# Changing a minibinder against shikimate kinase

The target was shikimate kinase from a Clostridiaceae bacterium.

Target sequence: MTNGRKIEVFHNPALQNARRKAPFVNIALIGMPGSGKSTIGRGLARRMDGWRSVDTDELLTLRAGQTLENLNRFLLPEAFLDIEEATILDLNGRGNIWSTGGSVIYRSGAMEHLRELALLIYLEVDYEVLAQRVGNPAHRGVVLPNGQSFEKLYAERTPLYREFADLTINTSSLTARTTVDELLPHLNRLV

Starting binder: MDKKQLKKLEEKLKGMTKEELKEMLADFLKNKFGFEDVSESDFDGFNPEELRKFYIFLFTFFFKR

Computed backbone of the complex, before any changes:
Amino acid sequence: MTNGRKIEVFHNPALQNARRKAPFVNIALIGMPGSGKSTIGRGLARRMDGWRSVDTDELLTLRAGQTLENLNRFLLPEAFLDIEEATILDLNGRGNIWSTGGSVIYRSGAMEHLRELALLIYLEVDYEVLAQRVGNPAHRGVVLPNGQSFEKLYAERTPLYREFADLTINTSSLTARTTVDELLPHLNRLV
Amino acid sequence: MDKKQLKKLEEKLKGMTKEELKEMLADFLKNKFGFEDVSESDFDGFNPEELRKFYIFLFTFFFKR
């Protein structure tokens, strides 16, 4: 357990919507590659009776019959985003914790669909911590077009994640387990 | 694409050799998606079912553009 640090959970008042009130029947985790979305999603599901963890990149790759690495290798970025958006638009049901791909925030239709169905949680990680976890971005299916550094990608994406999120939690000094422990009291009031 | 057309495509693909499938998929990626650096050898590690599944996915997903 990380001692001495108060975990900031930020409720985004700009995204408050009269239609989007508790209880939420799904949760969507958003954030950079390496932020722990799938691990934390599975941890939450183990602690929340009747909930299940679903990795949307796994749905996408199963549908396409290809790995993310191959899809990014063989498709232009816009074609990949089309496939990703279609995968998100097919999401439905209740009791799901969706761990989403890092590029989902580039398609507003996908994000609006997620907002209609789920509480959005941004798993924020400081760049230095994230860079250490990721190592080689290409191995995690991160596209760095035109020689863009991972740091530049981080700077581009993080304002968008925070803008879309209902809740933000910085997990830089947390483990997956302690992140789950911290989230559960907030979720008990919201789901 | 309607279900009848999809079934005809599936039957056509089942009749193709691995080498024919690789050529078709490489050409499809170049001509429909503009991926100029793809070659048939990029698919040497795929079995025919994987090649058919990927082609069908790309074709059906993007056919209605």

All structures and outcomes here are model predictions, untested by experiment.

## Trial 1: F to I at position 35

With F to I at position 35, the binder was predicted to outperform the starting design. In this loop, F35 had touched target R73 and F74, whereas I35 touched only F74. The contacts did not explain the gain, but a large ring seemed unnecessary here. The variant became the incumbent, the best design so far.

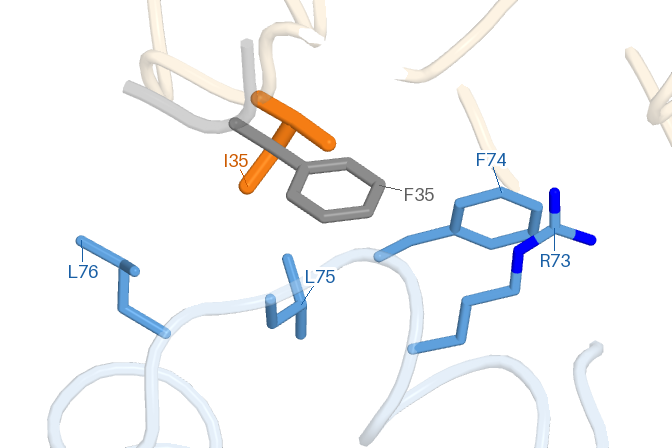
F to I at position 35 near target R73 and F74, with the old side chain gray, the new one orange and target residues blue. Throughout, dashed lines are the polar contacts of just the one model drawn; only those that persist from model to model count as bonds in the text.

## Trial 2: F to H at position 61

Changing F to H at position 61 weakened predicted binding. From helix 3, F61 had rested against target R63, D82, I83 and A86; the variant could not be placed reliably. Histidine's smaller, more polar ring probably suited the nonpolar I83 and A86 less well. The incumbent stayed.

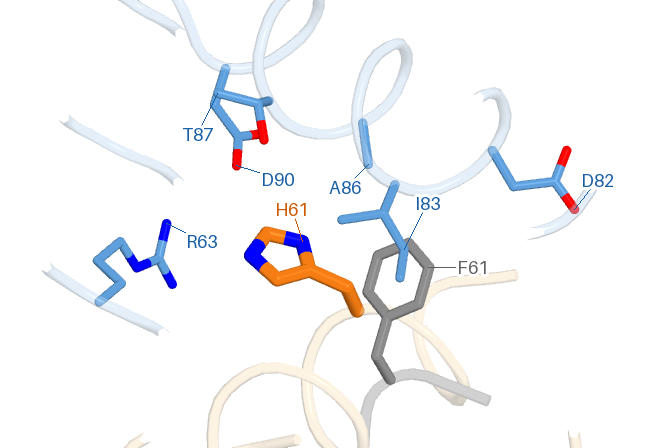
F to H at position 61, near target R63, D82, I83 and A86.

## Trial 3: V to Y at position 38, K to F at 53, F to M at 61

For these three changes, the computed verdict was strongly unfavorable, and they were dropped. Binder V38 had touched target F74, K53 had met G65 and hydrogen-bonded to the L62 backbone, and F61 had covered the I83 patch. No dependable pose remained. Crowding, a lost hydrogen bond or a missing ring could each have contributed.

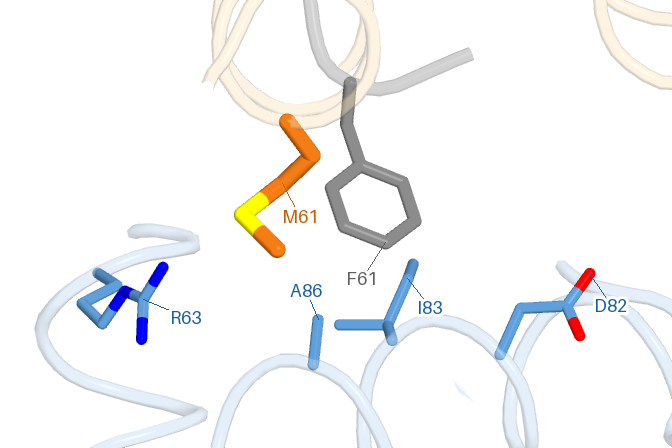
F to M at position 61, near target R63, D82, I83 and A86.

## Trial 4: I to N at position 35

The predicted outcome for I to N at position 35, relative to the incumbent, was a gain. Binder I35 had leaned on target F74; N35 instead hydrogen-bonded to that residue's backbone, while binder L58 gained contact with target L75. A small amide apparently used the exposed backbone better than either hydrophobic side chain had. N35 was carried forward.

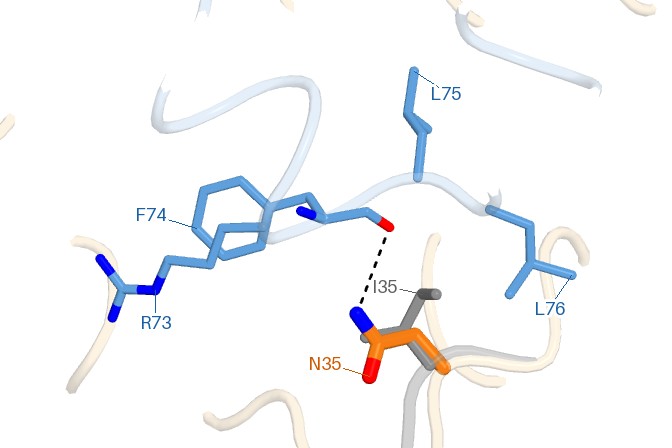
I to N at position 35, near target F74, L75 and L76.

## Trial 5: L to F at position 29, F to L at 54, F to L at 57

Versus the incumbent, this variant was predicted to bind far worse. Binder L29, in helix 2, had touched target F74. In helix 3, F54 had met target Q66, L71 and F74, and F57 had met R63, A64 and I83. The variant's placement was uncertain. Leucine may have been too small to replace these rings, although no change was isolated. None was kept.

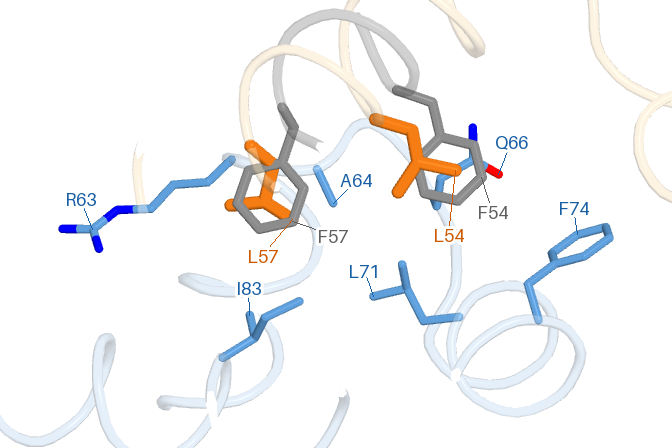
F to L at positions 54 and 57, near target A64, L71, F74 and I83.

## Trial 6: F to Y at position 54, F to M at 57, F to M at 61

With these changes in place, the modelled binder fell far below the incumbent and was discarded. The three helix 3 phenylalanines had spanned the target from F74 to A86, and without them no trustworthy pose emerged. A hydroxyl near nonpolar L71, or flexible methionines replacing flat rings, might have spoiled the fit.

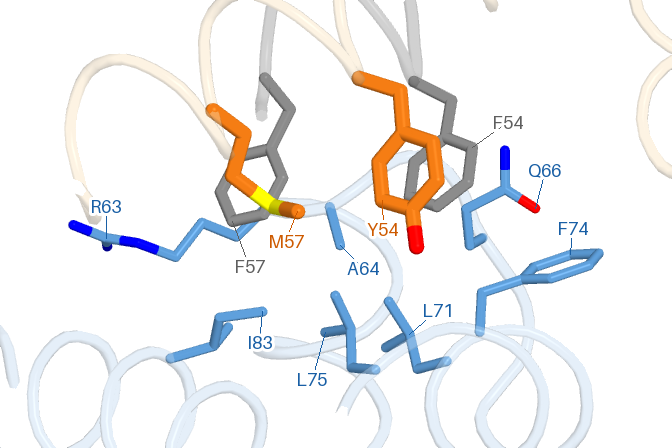
F to Y at position 54 and F to M at 57, near target A64, L71, F74 and I83.

## Trial 7: L to Y at position 29, D to E at 42, F to W at 54

Together, these changes sharply weakened predicted binding. All three original residues had touched target F74, and the binder's loop residue D42 had also formed a salt bridge with target R73. Every replacement was larger, so crowding was plausible, but the uncertain pose could not confirm it. The incumbent stood.

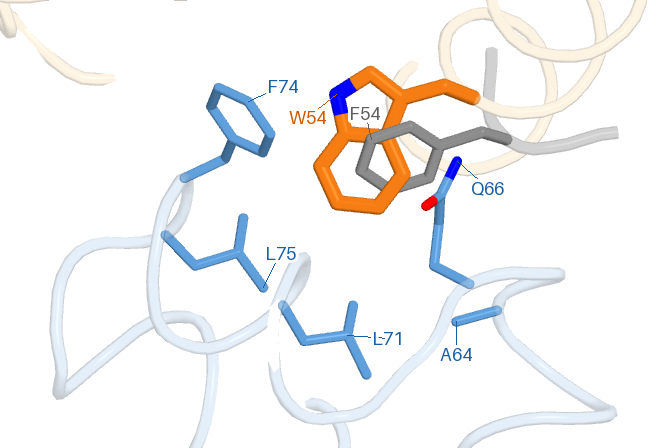
F to W at position 54, near target Q66, L71 and F74.

## Trial 8: L to D at position 29, F to L at 33, E to K at 50

The computed verdict on this set was strongly unfavorable. Binder L29 and F33 had lain against target F74 and L75, respectively, while E50 only grazed Q66. The variant had no reliable placement and was set aside. A charge beside the target's hydrophobic residues was one possible cause, though the changes could not be separated.

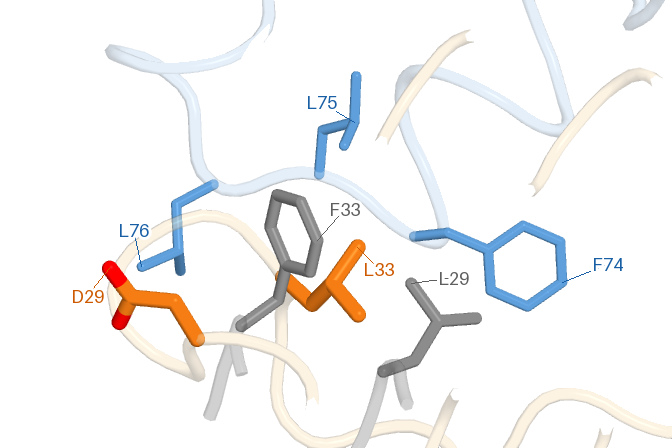
L to D at position 29 and F to L at 33, near target F74 and L75.

## Trial 9: K to Q at position 8, N to T at 47, K to H at 53

Measured against the incumbent, the predicted outcome for this trio was a gain. Binder positions 8, in helix 1, and 47, in a loop, made no lasting target contact before or after. H53 touched target G65, as K53 had. The contacts thus offered no explanation, and all three changes were carried forward without individual credit.

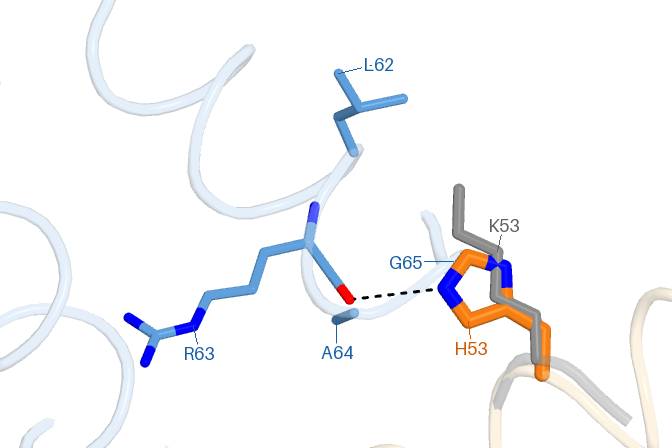
K to H at position 53, near target L62, R63, A64 and G65.

## Trial 10: L to Y at position 29, F to D at 33, F to E at 57

This combination was expected to bind far worse than the incumbent. Binder L29 had touched target F74, F33 had touched L75 and A79, and F57 had touched R63, A64 and I83. No credible pose was found. Burying carboxylates against largely nonpolar surfaces is costly and may have contributed. The changes were dropped.

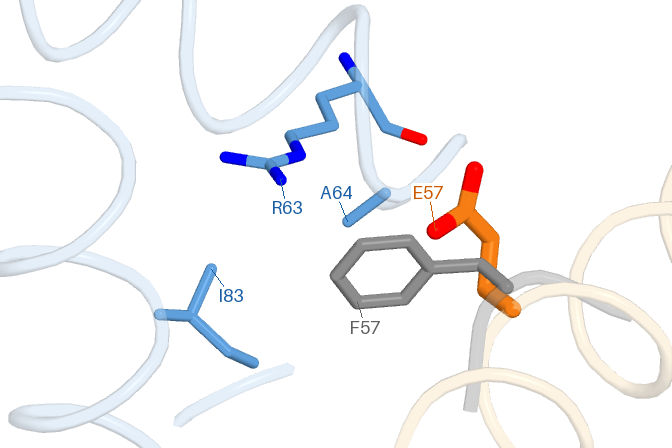
F to E at position 57, laid onto the earlier design's pose near target R63, A64 and I83.

## Trial 11: F to Q at position 57

With F to Q at position 57, the binder was predicted to underperform the incumbent by a wide margin. This change alone removed the ring from target R63, A64 and I83 and left the pose unresolved. Together with the earlier variants carrying L, M or E here, it suggested a need for a broad hydrophobic ring. F57 stayed.

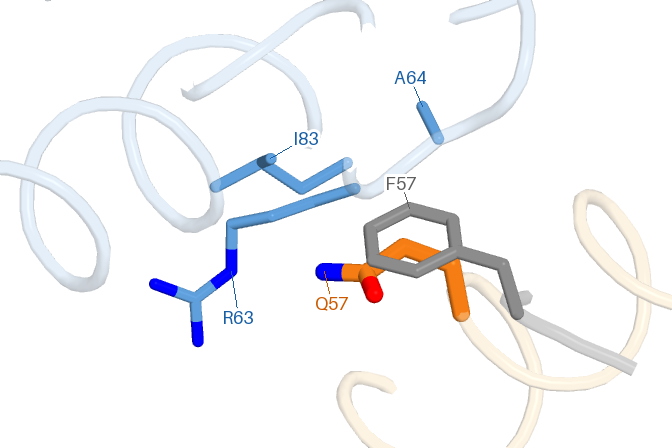
F to Q at position 57, near target R63, A64 and I83.

## Trial 12: F to W at position 43

Changing F to W at position 43 weakened computed binding. Either loop residue touched target F74, but with tryptophan, binder L58 lost target L75 and binder F62 lost target D82. The bulkier ring may have nudged helix 3 away. F43 was retained.

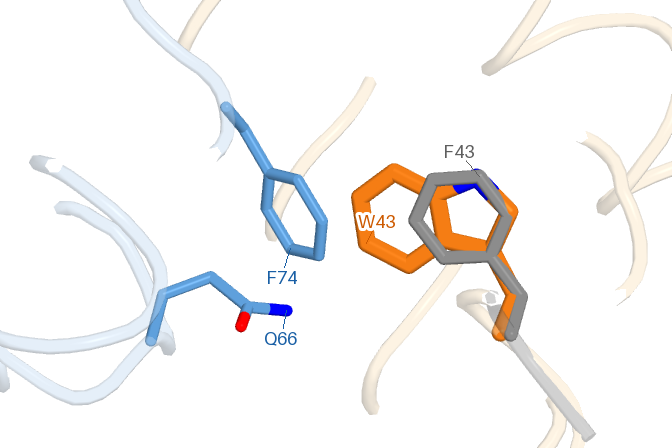
F to W at position 43, near target Q66 and F74.

## Trial 13: F to L at position 46

For F to L at position 46, the predicted verdict was favorable. In the loop, F46 had touched target Q66; L46 reached F74 as well. Binder N35 gained target L76, F54 gained A64, and R65 formed a salt bridge with D82. Meanwhile, binder L29 and V38 loosened from target F74, and F33 from L75. The smaller side chain perhaps let the binder settle differently. This variant became the incumbent.

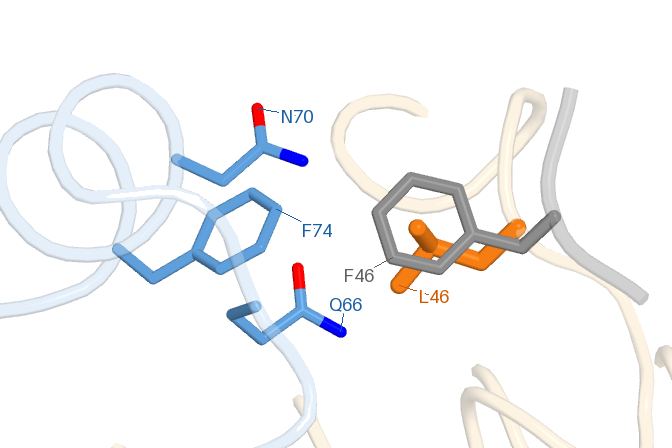
F to L at position 46, near target Q66, N70 and F74.

## Trial 14: L to K at position 58, F to Y at 61, R to F at 65

The modelled outcome for these changes was a large loss against the incumbent. Binder L58 had brushed target L75 and I83, F61 had covered D82, I83 and A86, and R65 had paired with D82. The variant's pose was unreliable. Added polarity near I83 or removal of the salt bridge could have been responsible. Nothing was kept.

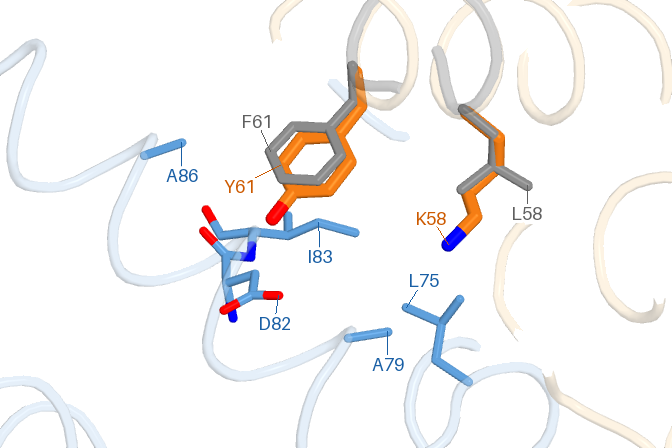
L to K at position 58 and F to Y at 61, laid onto the earlier design's pose near target L75, D82, I83 and A86.

## Trial 15: L to I at position 29

Versus the incumbent, L to I at position 29 was predicted to bind worse. Binder L29 had only skimmed target F74 and L75. I29 sat more firmly on F74 and binder F33 regained L75, but binder L46 lost F74. That exchange did not clearly explain the loss. The incumbent remained.

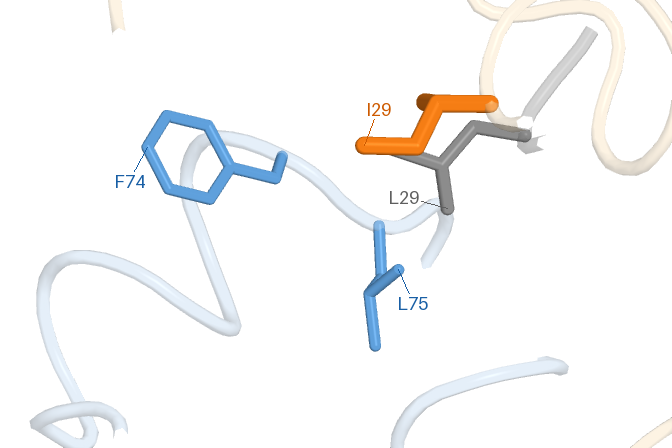
L to I at position 29, near target F74 and L75.

## Trial 16: L to I at position 29, V to I at 38, T to V at 60

With all three changes, the binder was predicted to outperform the incumbent, and it replaced it. Binder I29, like L29, only skimmed target F74 and L75, and position 60, in helix 3, still had no lasting target contact. The longer I38 reached F74, which V38 no longer did. Since I29 alone had lost, the gain presumably required I38, V60 or both.

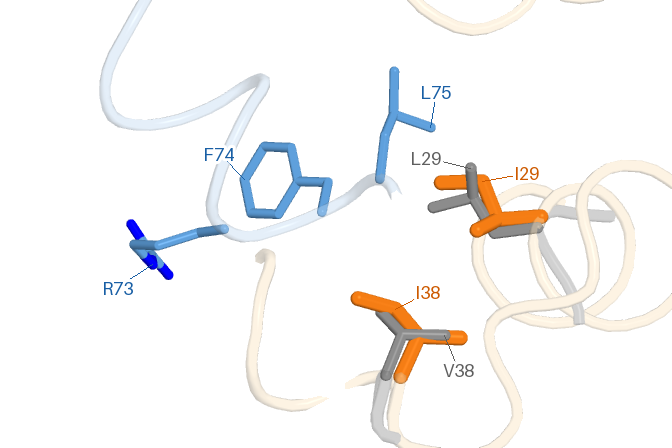
L to I at position 29 and V to I at 38, near target R73, F74 and L75.

## Trial 17: D to G at position 37

Changing D to G at position 37 had essentially no effect on predicted binding. Neither loop residue engaged the target steadily, consistent with a side chain that contributed little. The incumbent kept D37.

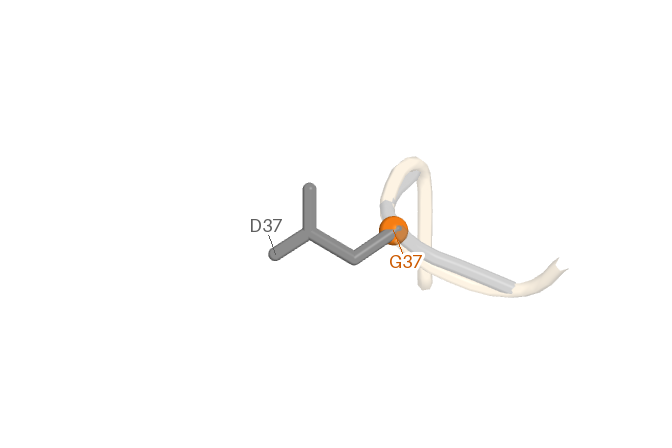
D to G at position 37, with no target residue close enough to draw.

## The final design and what the target wants

The design from trial 16 was the best overall, with a confidently modelled interface and far better predicted binding than the start.

Final binder: MDKKQLKQLEEKLKGMTKEELKEMLADFIKNKFGNEDISESDFDGLTPEELRHFYIFLFVFFFKR

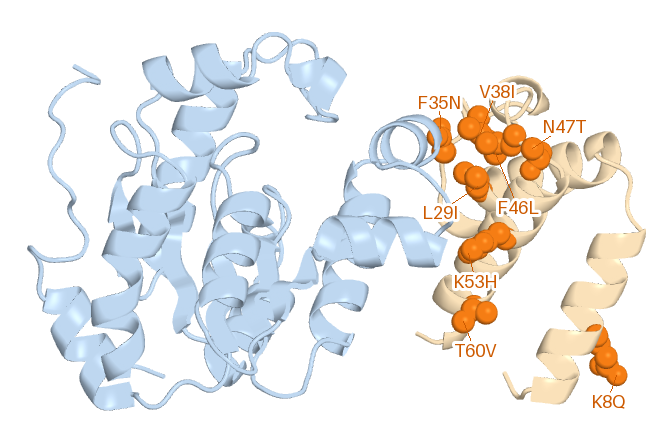
The final complex, with the target pale blue, the binder pale orange and side chains differing from the start as orange spheres.

The predictions favored phenylalanines at binder positions 54, 57 and 61, covering the target's nonpolar A64, L71, F74, I83 and A86. The evidence was clearest at 57 and 61, because 54 was never changed alone.

Around target F74, they favored closely fitted hydrophobic side chains: I38, F43 and L46. At the edges, binder N35 and H53 hydrogen-bonded to the backbones of target F74 and R63, respectively, while the backbone of binder D42 bonded to target R73.

They argued against polar replacements at binder positions 57 and 61, extra bulk at 43 or 46, and replacing several hydrophobic contact residues at once.